Mutating an antibody against Pseudomonas HigA

The target is the killer suppression protein HigA from Pseudomonas, or possibly one domain of it. The site spans helices, loops and strand edges, mixing charged side chains with hydrophobic ones. The binder is an antibody Fv. All structures and outcomes here come from modelling, and none has been checked by experiment.

Target sequence: MSLDISYSDKKLRNICEKESVAKRHFPLAVVRTLHRRIDDICAADDLFDLPVTLDFLSRIPPGSFSIALSEGYSALFCAVDQKMPTDVHGNVNWQMVRRIKLVEISRDA

Starting antibody: VH: EVQLVESGGGLVQPGGSLRLSCAASGFTFNIGLMHWVRQAPGKGLEWVASIAPKRGRTYYADSVKGRFTISADTSKNTAYLQMNSLRAEDTAVYYCARRDQSGNRWFFLYWGQGTLVTVSS VL: DIQMTQSPSSLSASVGDRVTITCRASQSISRDLAWYQQKPGKAPKLLIYSADNLQSGVPSRFSGSRSGTDFTLTISSLQPEDFATYYCQQVFDIPYTFGQGTKVEIK

Predicted starting complex, target first:
């Protein structure tokens, strides 16, 4: 099983798939980092195969995490598995998550 | 208890080859990356290569790209570093390392004892 | 590639002193920085992760902080067992890179 990524809207999808589109919205360094992160996600079996740090923001289903991009930007994801894997305490079992959705890309205040 | 044990170091001539092994125990081998980090005598730490064992996705430092090959055998819980076309500057202690699997931490928590590779005429 | 510039390269201090080691990243790495301690003949040991989180089992005299791309390891009261070389490492992006190290010698 491999990670499956979806997007909250077409604009986010186009940003993640097309450098020319992404460059209109973000600095080049952020775009290059974003695309490296997406490439890593697409090649991974689970979140723990990623070569970069995840910041788990919420364990309450459906859960959320962020991945830092450059220049103070980050990408926010949530789990979207149809049958949400949870541990004995009812928290998201991130090791078993296979479907994630990119919700937004934002800059820290 | 997590354990990483390197083996396969030794003396080799320039242009030669050597294969290092990192035998792993105490964790689920297929989850997370395995890393090789080296340290030349009296020098600092240098990341060399990483592998995601299940899918076999690999990453290499530019200094070793094309000469070194990282691999993993999930049935033996072992990572390997095949080193070809060795040069004097490859002389180092080679460590294998791994992140904490259960704590959601991507920093190198577990390290082996290291194995010395000496490349000399 | 992300350069990690660590300073000082060495220092000498007395037991009880406050010791500060700094590491500067050549670009933003968020909080994706670790500090390691290495004693002669031994593998590195993780002290601080995510810039300012103390690893389990590490004495509370060790702490980390971040200001932008500048990262600091502080030993509040140096002990004899703290004689070692200290390294920072970024894990923000491949290739992972280490600072060149700071050797701490006890007077």
């Amino acid at each position: 099983m491999s990670l499956d990524i979806s997007y909250s809207d077409k604009k986010l999808r186009n940003i993640c798939e097309k450098e020319s589109v992404a460059k209109r919205h973000f600095p080049l360094a952020v775009v290059r980092t974003l695309h490296r992160r997406i490439d890593d996600i697409c090649a991974a079996d689970d979140l723990f195969d990623l070569p970069v740090t995840l910041d788990f923001l919420s364990r309450i289903p459906p859960g959320s995490f962020s991945i830092a991009l450059s220049e103070g930007y980050s990408a926010l994801f949530c789990a979207v598995d149809q049958k949400m894997p949870t541990d004995v305490h009812g928290n998201v079992n991130w090791q078993m998550v296979r479907r994630i959705k990119l919700v937004e890309i934002s800059r820290d205040a | 208890e997590v354990q990483l044990v390197e083996s396969g170091g030794g003396l080799v001539q320039p242009g030669g080859s050597l294969r290092l092994s990192c035998a792993a125990s105490g964790f689920t081998f297929n989850i997370g990356l395995m890393h090789w980090v080296r340290q030349a005598p009296g020098k600092g730490l240098e990341w060399v290569a990483s592998i995601a064992p299940k899918r076999g996705r690999t990453y290499y430092a530019d200094s070793v790209k094309g000469r070194f090959t990282i691999s993993a055998d999930t049935s033996k819980n072992t990572a390997y570093l095949q080193m070809n076309s060795l040069r004097a500057e490859d002389t180092a202690v080679y460590y294998c390392a791994r992140r904490d699997q259960s704590g959601n931490r991507w920093f190198f928590l577990y390290w082996g004892q290291g194995t010395l590779v000496t490349v000399s005429s | 590639d992300i350069q990690m510039t660590q300073s000082p390269s060495s220092l000498s201090a007395s037991v009880g002193d406050r010791v500060t080691i700094t590491c500067r990243a050549s670009q933003s790495i968020s909080r994706d920085l670790a500090w390691y301690q290495q004693k002669p003949g031994k593998a590195p040991k993780l002290l601080i992760y995510s810039a300012d989180n103390l690893q389990s089992g590490v004495p509370s005299r060790f702490s980390g902080s971040r200001s932008g791309t500048d990262f600091t390891l502080t030993i509040s009261s140096l002990q004899p067992e703290d004689f070692a070389t200290y390294y920072c490492q970024q894990v923000f992006d491949i290739p992972y890179t280490f600072g060149q190290g700071t050797k701490v010698e006890i007077k």

Heavy and light chain residues carry the prefixes H: and L:, while target residues have none. Numbering is sequential along each chain. Each variant is built on the current lead, initially the starting antibody, and compared with it.

H:p.Ile31Gln + H:p.Gly32Phe + L:p.Ser28Asn is predicted to weaken binding greatly. In CDR-H1, H:Ile31 lies against Phe48 and Gln95, whereas glutamine only grazes Gln95, and H:Phe32 finds no stable partner. L:Asn28 stays as peripheral as the serine. Lost hydrophobic contact and added bulk are plausible causes, but cannot be separated.

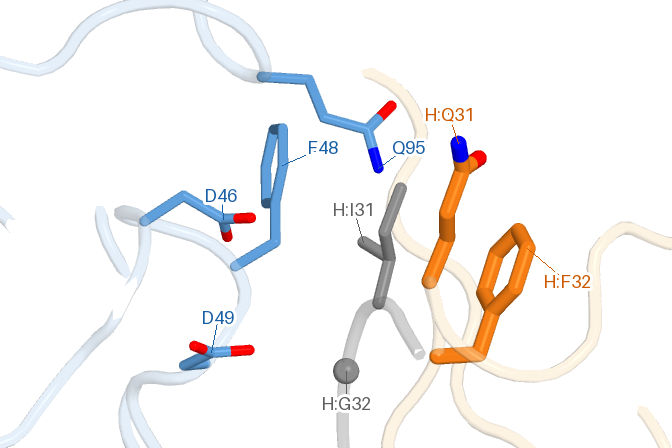
H:p.Ile31Gln + H:p.Gly32Phe near Phe48, Asp49 and Gln95, with old side chains gray, new ones orange and target residues blue. Throughout, dashed lines are the polar contacts of just the one model drawn; the text follows the consensus of the predictions, so the two can differ.

With H:p.Arg55Asn, predicted affinity rises. This CDR-H2 arginine forms a salt bridge with Asp45 and a hydrogen bond to the Ala44 backbone. Asparagine still touches Asp45 but bonds to the Ala43 backbone, while neighboring H:Lys54 gains a salt bridge with Asp46, despite approaching Arg98. The shorter residue may let the loop settle better on this acidic patch. The variant becomes the current lead.

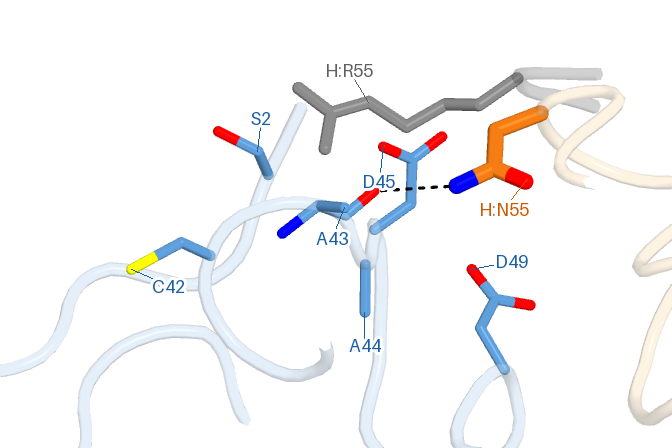
H:p.Arg55Asn beside Ala43, Ala44 and Asp45.

L:p.Ser28Asp is predicted to be helpful. The CDR-L1 serine only brushes Glu71 and Gly72, while aspartate rests against Ser70 and hydrogen-bonds to the Glu71 backbone. A carboxylate is a good acceptor for a backbone NH, which may explain the gain. This mutation is carried forward.

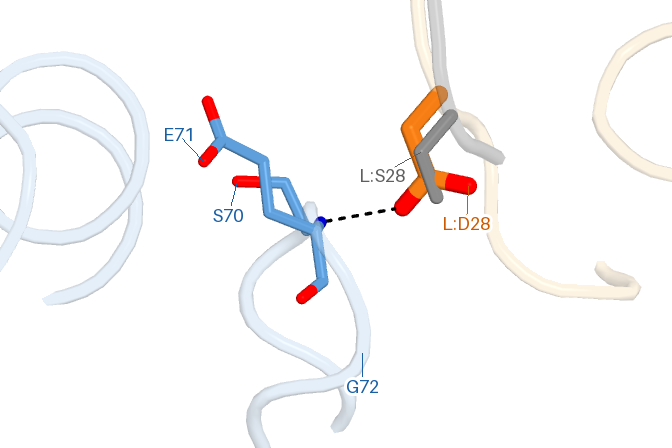
L:p.Ser28Asp beside Ser70, Glu71 and Gly72.

L:p.Asp93Phe leaves predicted affinity about the same. In CDR-L3, salt bridges to Arg36 and Arg37 give way to a ring lying against both arginines and Thr33. L:Ile94 gains a backbone hydrogen bond to Arg36, and H:Arg57 loses its salt bridge with Asp40. Arginine offers nonpolar surface as well as charge, so the trade may be even. The current lead stays.

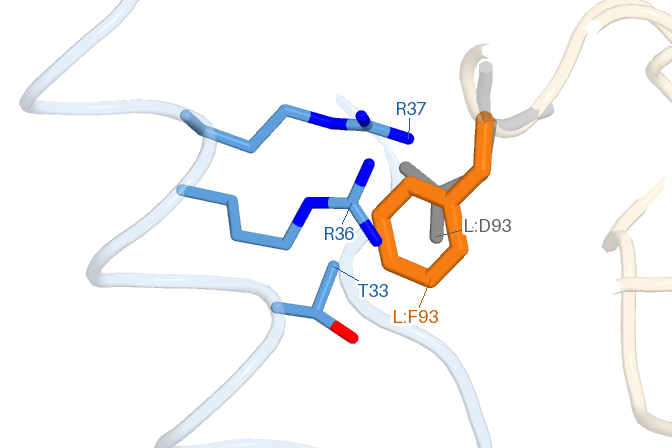
L:p.Asp93Phe beside Thr33, Arg36 and Arg37.

Predicted affinity falls sharply with H:p.Asn55Tyr + H:p.Arg57Thr + H:p.Asn104Leu. Tyrosine keeps contact with Asp45 but loses the bond to Ala43, and threonine gives up the Asp40 salt bridge. In CDR-H3, leucine still touches Phe56 but cannot make asparagine's hydrogen bond to Asp55. Each mutation removes a polar interaction, so none can be singled out.

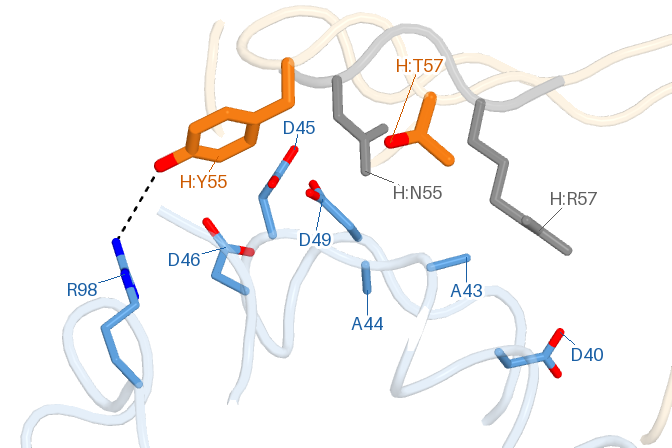
H:p.Asn55Tyr + H:p.Arg57Thr near Asp40, Ala43 and Asp45.

H:p.Leu33Phe is predicted to be harmful. The CDR-H1 leucine meets Asp49 and Pro51, and phenylalanine adds Leu50. However, H:Ala52 loses Asp49, H:Arg57 loses Asp40 and H:Phe107 loses Thr53. The larger ring probably gains its contact by displacing its neighbors.

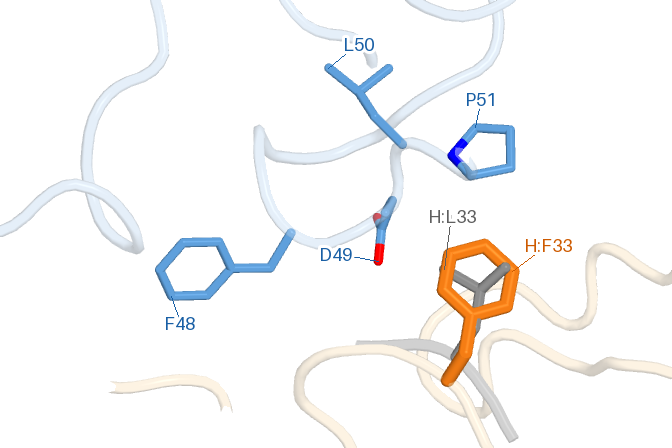
H:p.Leu33Phe beside Asp49, Leu50 and Pro51.

H:p.Gly32Ser + H:p.Tyr59Asp + L:p.Asp32Tyr is predicted to weaken binding severely. In the current lead, H:Gly32 skirts Phe48, H:Tyr59 lies against Pro51 and L:Asp32 hydrogen-bonds to Thr53. The variant cannot be placed reliably on the target, so there are no new contacts to explain the loss.

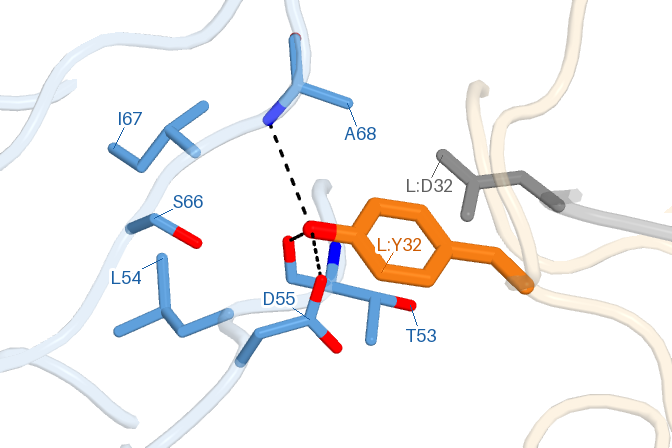
L:p.Asp32Tyr near Thr53, Leu54 and Asp55.

H:p.Gly103Tyr + H:p.Trp106Gln + L:p.Asp93Phe is predicted to strengthen binding. In CDR-H3, the tryptophan covers Phe48, Val52, Thr53, Leu54 and Phe56. Glutamine instead hydrogen-bonds to the backbone of Leu50 and Val52 and touches Pro51. H:Arg99 and H:Asn104 gain bonds to the backbone of Phe48 and Leu47, respectively, although the H:Arg57 salt bridge is lost. H:Tyr103 has no lasting contact, and L:Phe93 sits as it did when tried alone.

A closer fit to the target's exposed backbone may underlie the gain, but no single mutation can take the credit. All three enter the current lead.

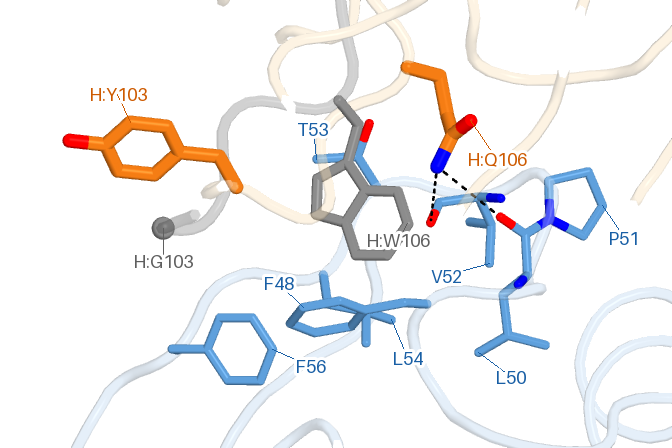
H:p.Trp106Gln + H:p.Gly103Tyr near Phe48, Leu50, Pro51, Val52 and Phe56.

With L:p.Asp28Ser, predicted affinity falls. Restoring serine removes the bond to the Glu71 backbone, and both this position and L:Phe92 lose their hold on Ser70. The aspartate's advantage thus persists in the new background.

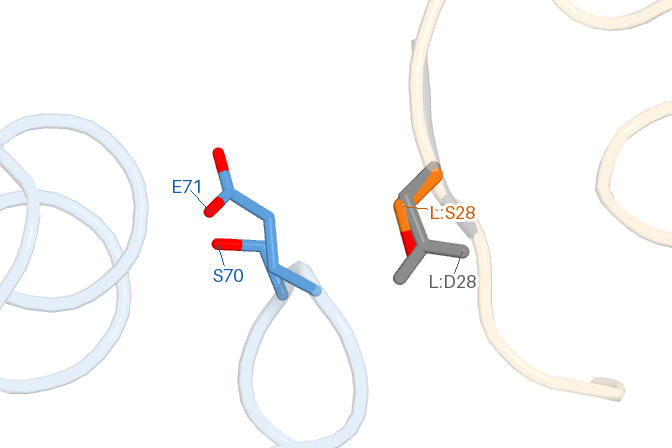
L:p.Asp28Ser beside Ser70 and Glu71.

H:p.Asn55Pro + L:p.Ser30Ala + L:p.Phe93Ile is predicted to be harmless, with no clear gain. Contact at H:55 moves from Asp45 to Asp49, L:30 remains marginal near Ala68, and isoleucine keeps Thr33 and Arg36 but not Arg37. H:Arg57 and H:Tyr59 both engage Asp40, perhaps offsetting the losses. The current lead is retained.

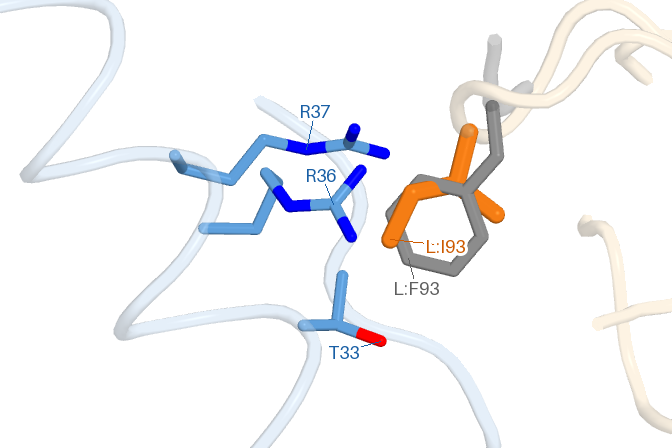
L:p.Phe93Ile beside Thr33, Arg36 and Arg37.

Predicted affinity hardly moves with H:p.Phe107Tyr. In this background, neither ring at this CDR-H3 position touches the target consistently, so the added hydroxyl presumably has no partner there. H:Asn104 loses contact with Phe48 at no evident cost, and the mutation is not kept.

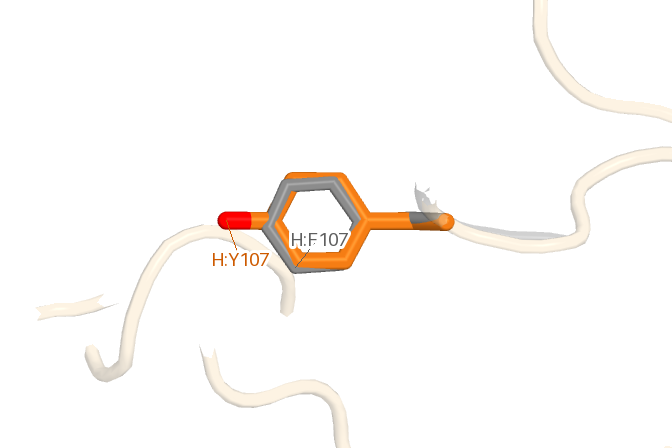
H:p.Phe107Tyr, with no target residue close enough to draw.

H:p.Ser102Tyr makes little difference to predicted binding. Neither serine nor tyrosine engages the target from this part of CDR-H3, though H:Gln106 gains a backbone hydrogen bond to Thr53. The extra bulk seems tolerated but unused, and serine stays.

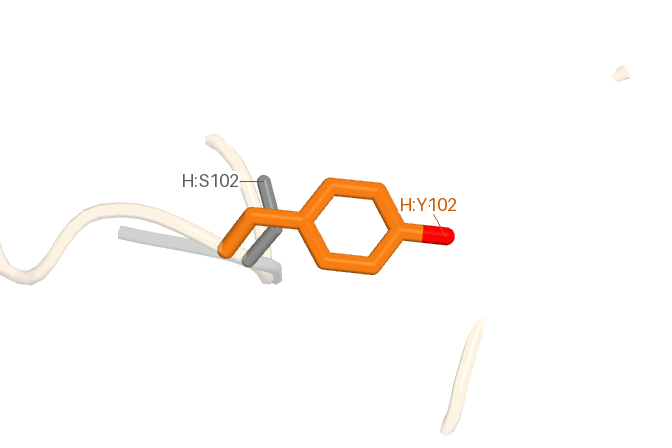
H:p.Ser102Tyr, with no target residue near enough to show.

H:p.Lys54Pro is predicted to weaken binding. The CDR-H2 lysine lies along Asp45 and pairs with Asp46, whereas proline only skims Asp45 and Asp49. H:Asn104 also loses Leu47 and Phe48, and a restored salt bridge between H:Arg57 and Asp40 does not compensate. Either the missing charge or proline's rigidity could be responsible.

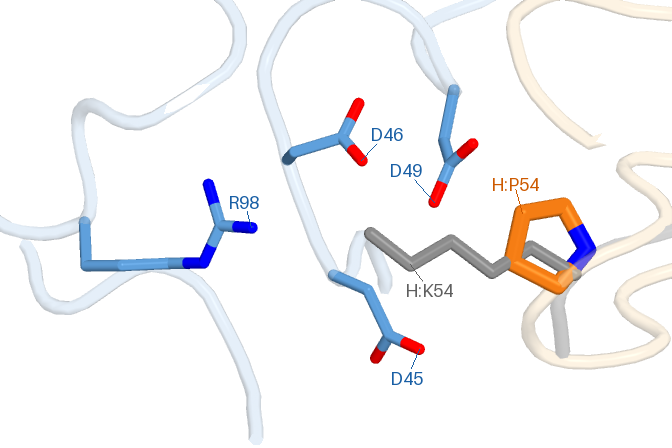
H:p.Lys54Pro near Asp45, Asp46, Asp49 and Arg98.

L:p.Asp28Asn is predicted to be harmful. Asparagine preserves both the Ser70 contact and the bond to the Glu71 backbone, so the contacts do not explain the loss. Since serine also falls short, the charge may matter, perhaps by making that hydrogen bond stronger.

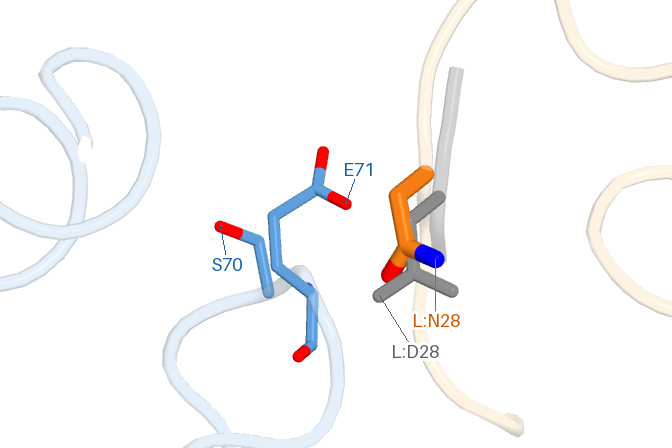
L:p.Asp28Asn beside Ser70 and Glu71.

With H:p.Lys54Arg, predicted affinity holds steady. Arginine loses the close contact with Asp45 but keeps the Asp46 salt bridge and remains near Arg98. Set beside the proline result, this suggests that either long, positive side chain serves. Lysine remains in the current lead.

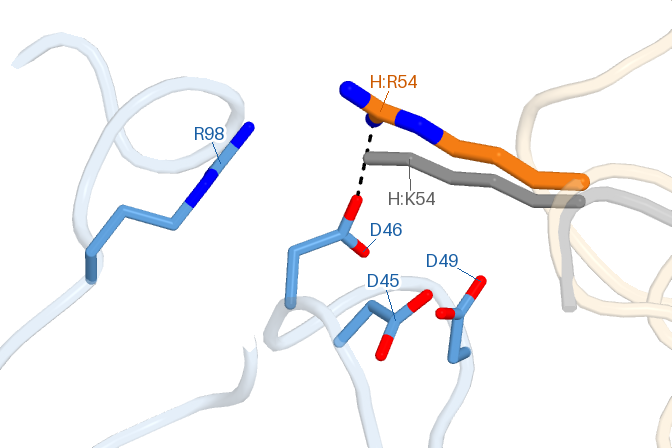
H:p.Lys54Arg near Asp45, Asp46 and Arg98.

Predicted affinity drops with L:p.Tyr96Lys. Both residues hydrogen-bond from CDR-L3 to the Pro51 backbone, and the heavy chain even gains contacts with Phe48, Asp49 and Thr53, so the contacts offer no explanation. The ring may support the loops, or a charge may be costly in this spot.

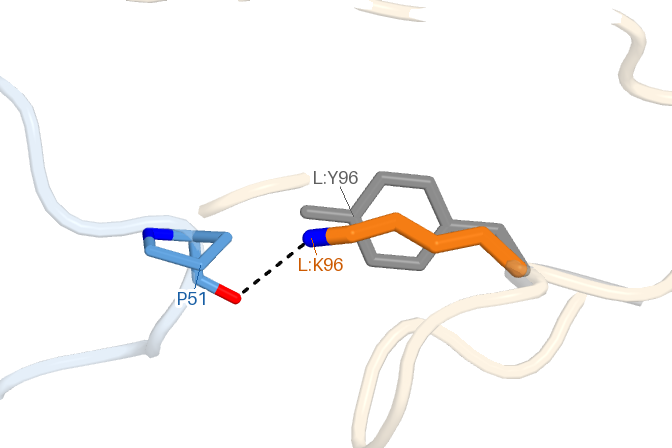
L:p.Tyr96Lys beside Pro51.

H:p.Gly32Glu is predicted to weaken binding. Like glycine, glutamate only grazes Phe48, but CDR-H3 contacts shift: H:Asn104 loses Leu47 and Phe48, while H:Arg99 bonds to the Leu50 backbone and H:Tyr103 meets Phe48. Glycine's small size or flexibility may be needed, which would fit the phenylalanine and serine variants, although those carry other mutations.

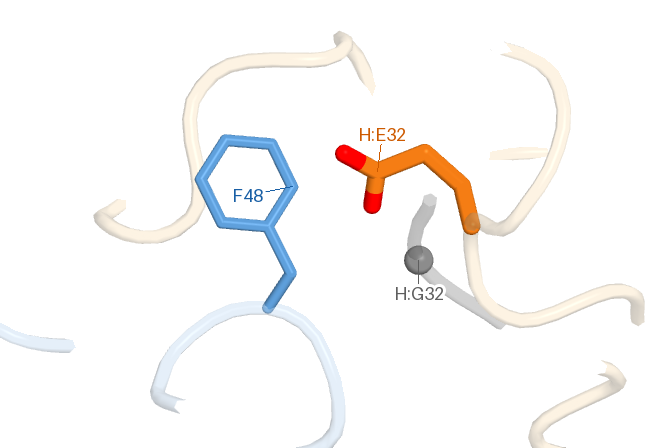
H:p.Gly32Glu beside Phe48.

The best design overall carries H:p.Arg55Asn + H:p.Gly103Tyr + H:p.Trp106Gln + L:p.Ser28Asp + L:p.Asp93Phe. It is predicted to bind far more strongly than the starting antibody, and its interface is modelled with confidence.

Final antibody: VH: EVQLVESGGGLVQPGGSLRLSCAASGFTFNIGLMHWVRQAPGKGLEWVASIAPKNGRTYYADSVKGRFTISADTSKNTAYLQMNSLRAEDTAVYYCARRDQSYNRQFFLYWGQGTLVTVSS VL: DIQMTQSPSSLSASVGDRVTITCRASQDISRDLAWYQQKPGKAPKLLIYSADNLQSGVPSRFSGSRSGTDFTLTISSLQPEDFATYYCQQVFFIPYTFGQGTKVEIK

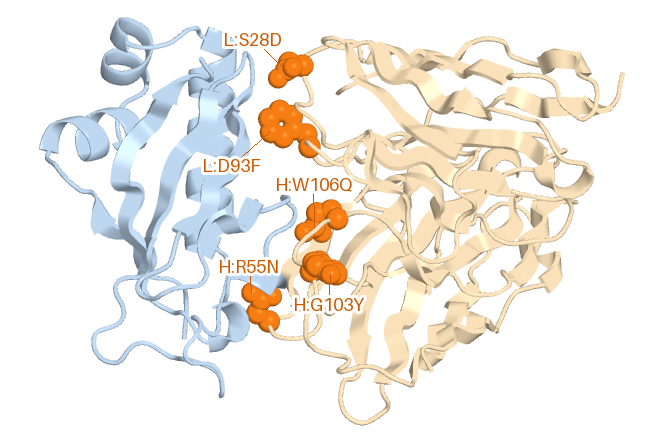
The final complex, with the target pale blue, the antibody pale orange and side chains that differ from the start as orange spheres.

The predictions favor a binder that hydrogen-bonds to the target's backbone from Leu47 to Leu54, using H:Arg99, H:Asn104, H:Gln106 and L:Tyr96. Around these bonds, H:Ile31 covers Phe48, and H:Leu33, H:Tyr59 and L:Ile94 give Pro51 nonpolar partners.

At the acidic patch of Asp45 and Asp46, the models favor lysine or arginine at H:54, with asparagine preferred to arginine at H:55. At Ser70 and Glu71, they favor aspartate at L:28 over serine or asparagine. Arg36 and Arg37 accept either an acid or a hydrophobic side chain at L:93.

The predictions argue against replacing H:Gly32, enlarging H:Leu33 to phenylalanine, or putting proline at H:54 or lysine at L:96. Tyrosine at H:102 or H:107, away from the target, offers no predicted gain.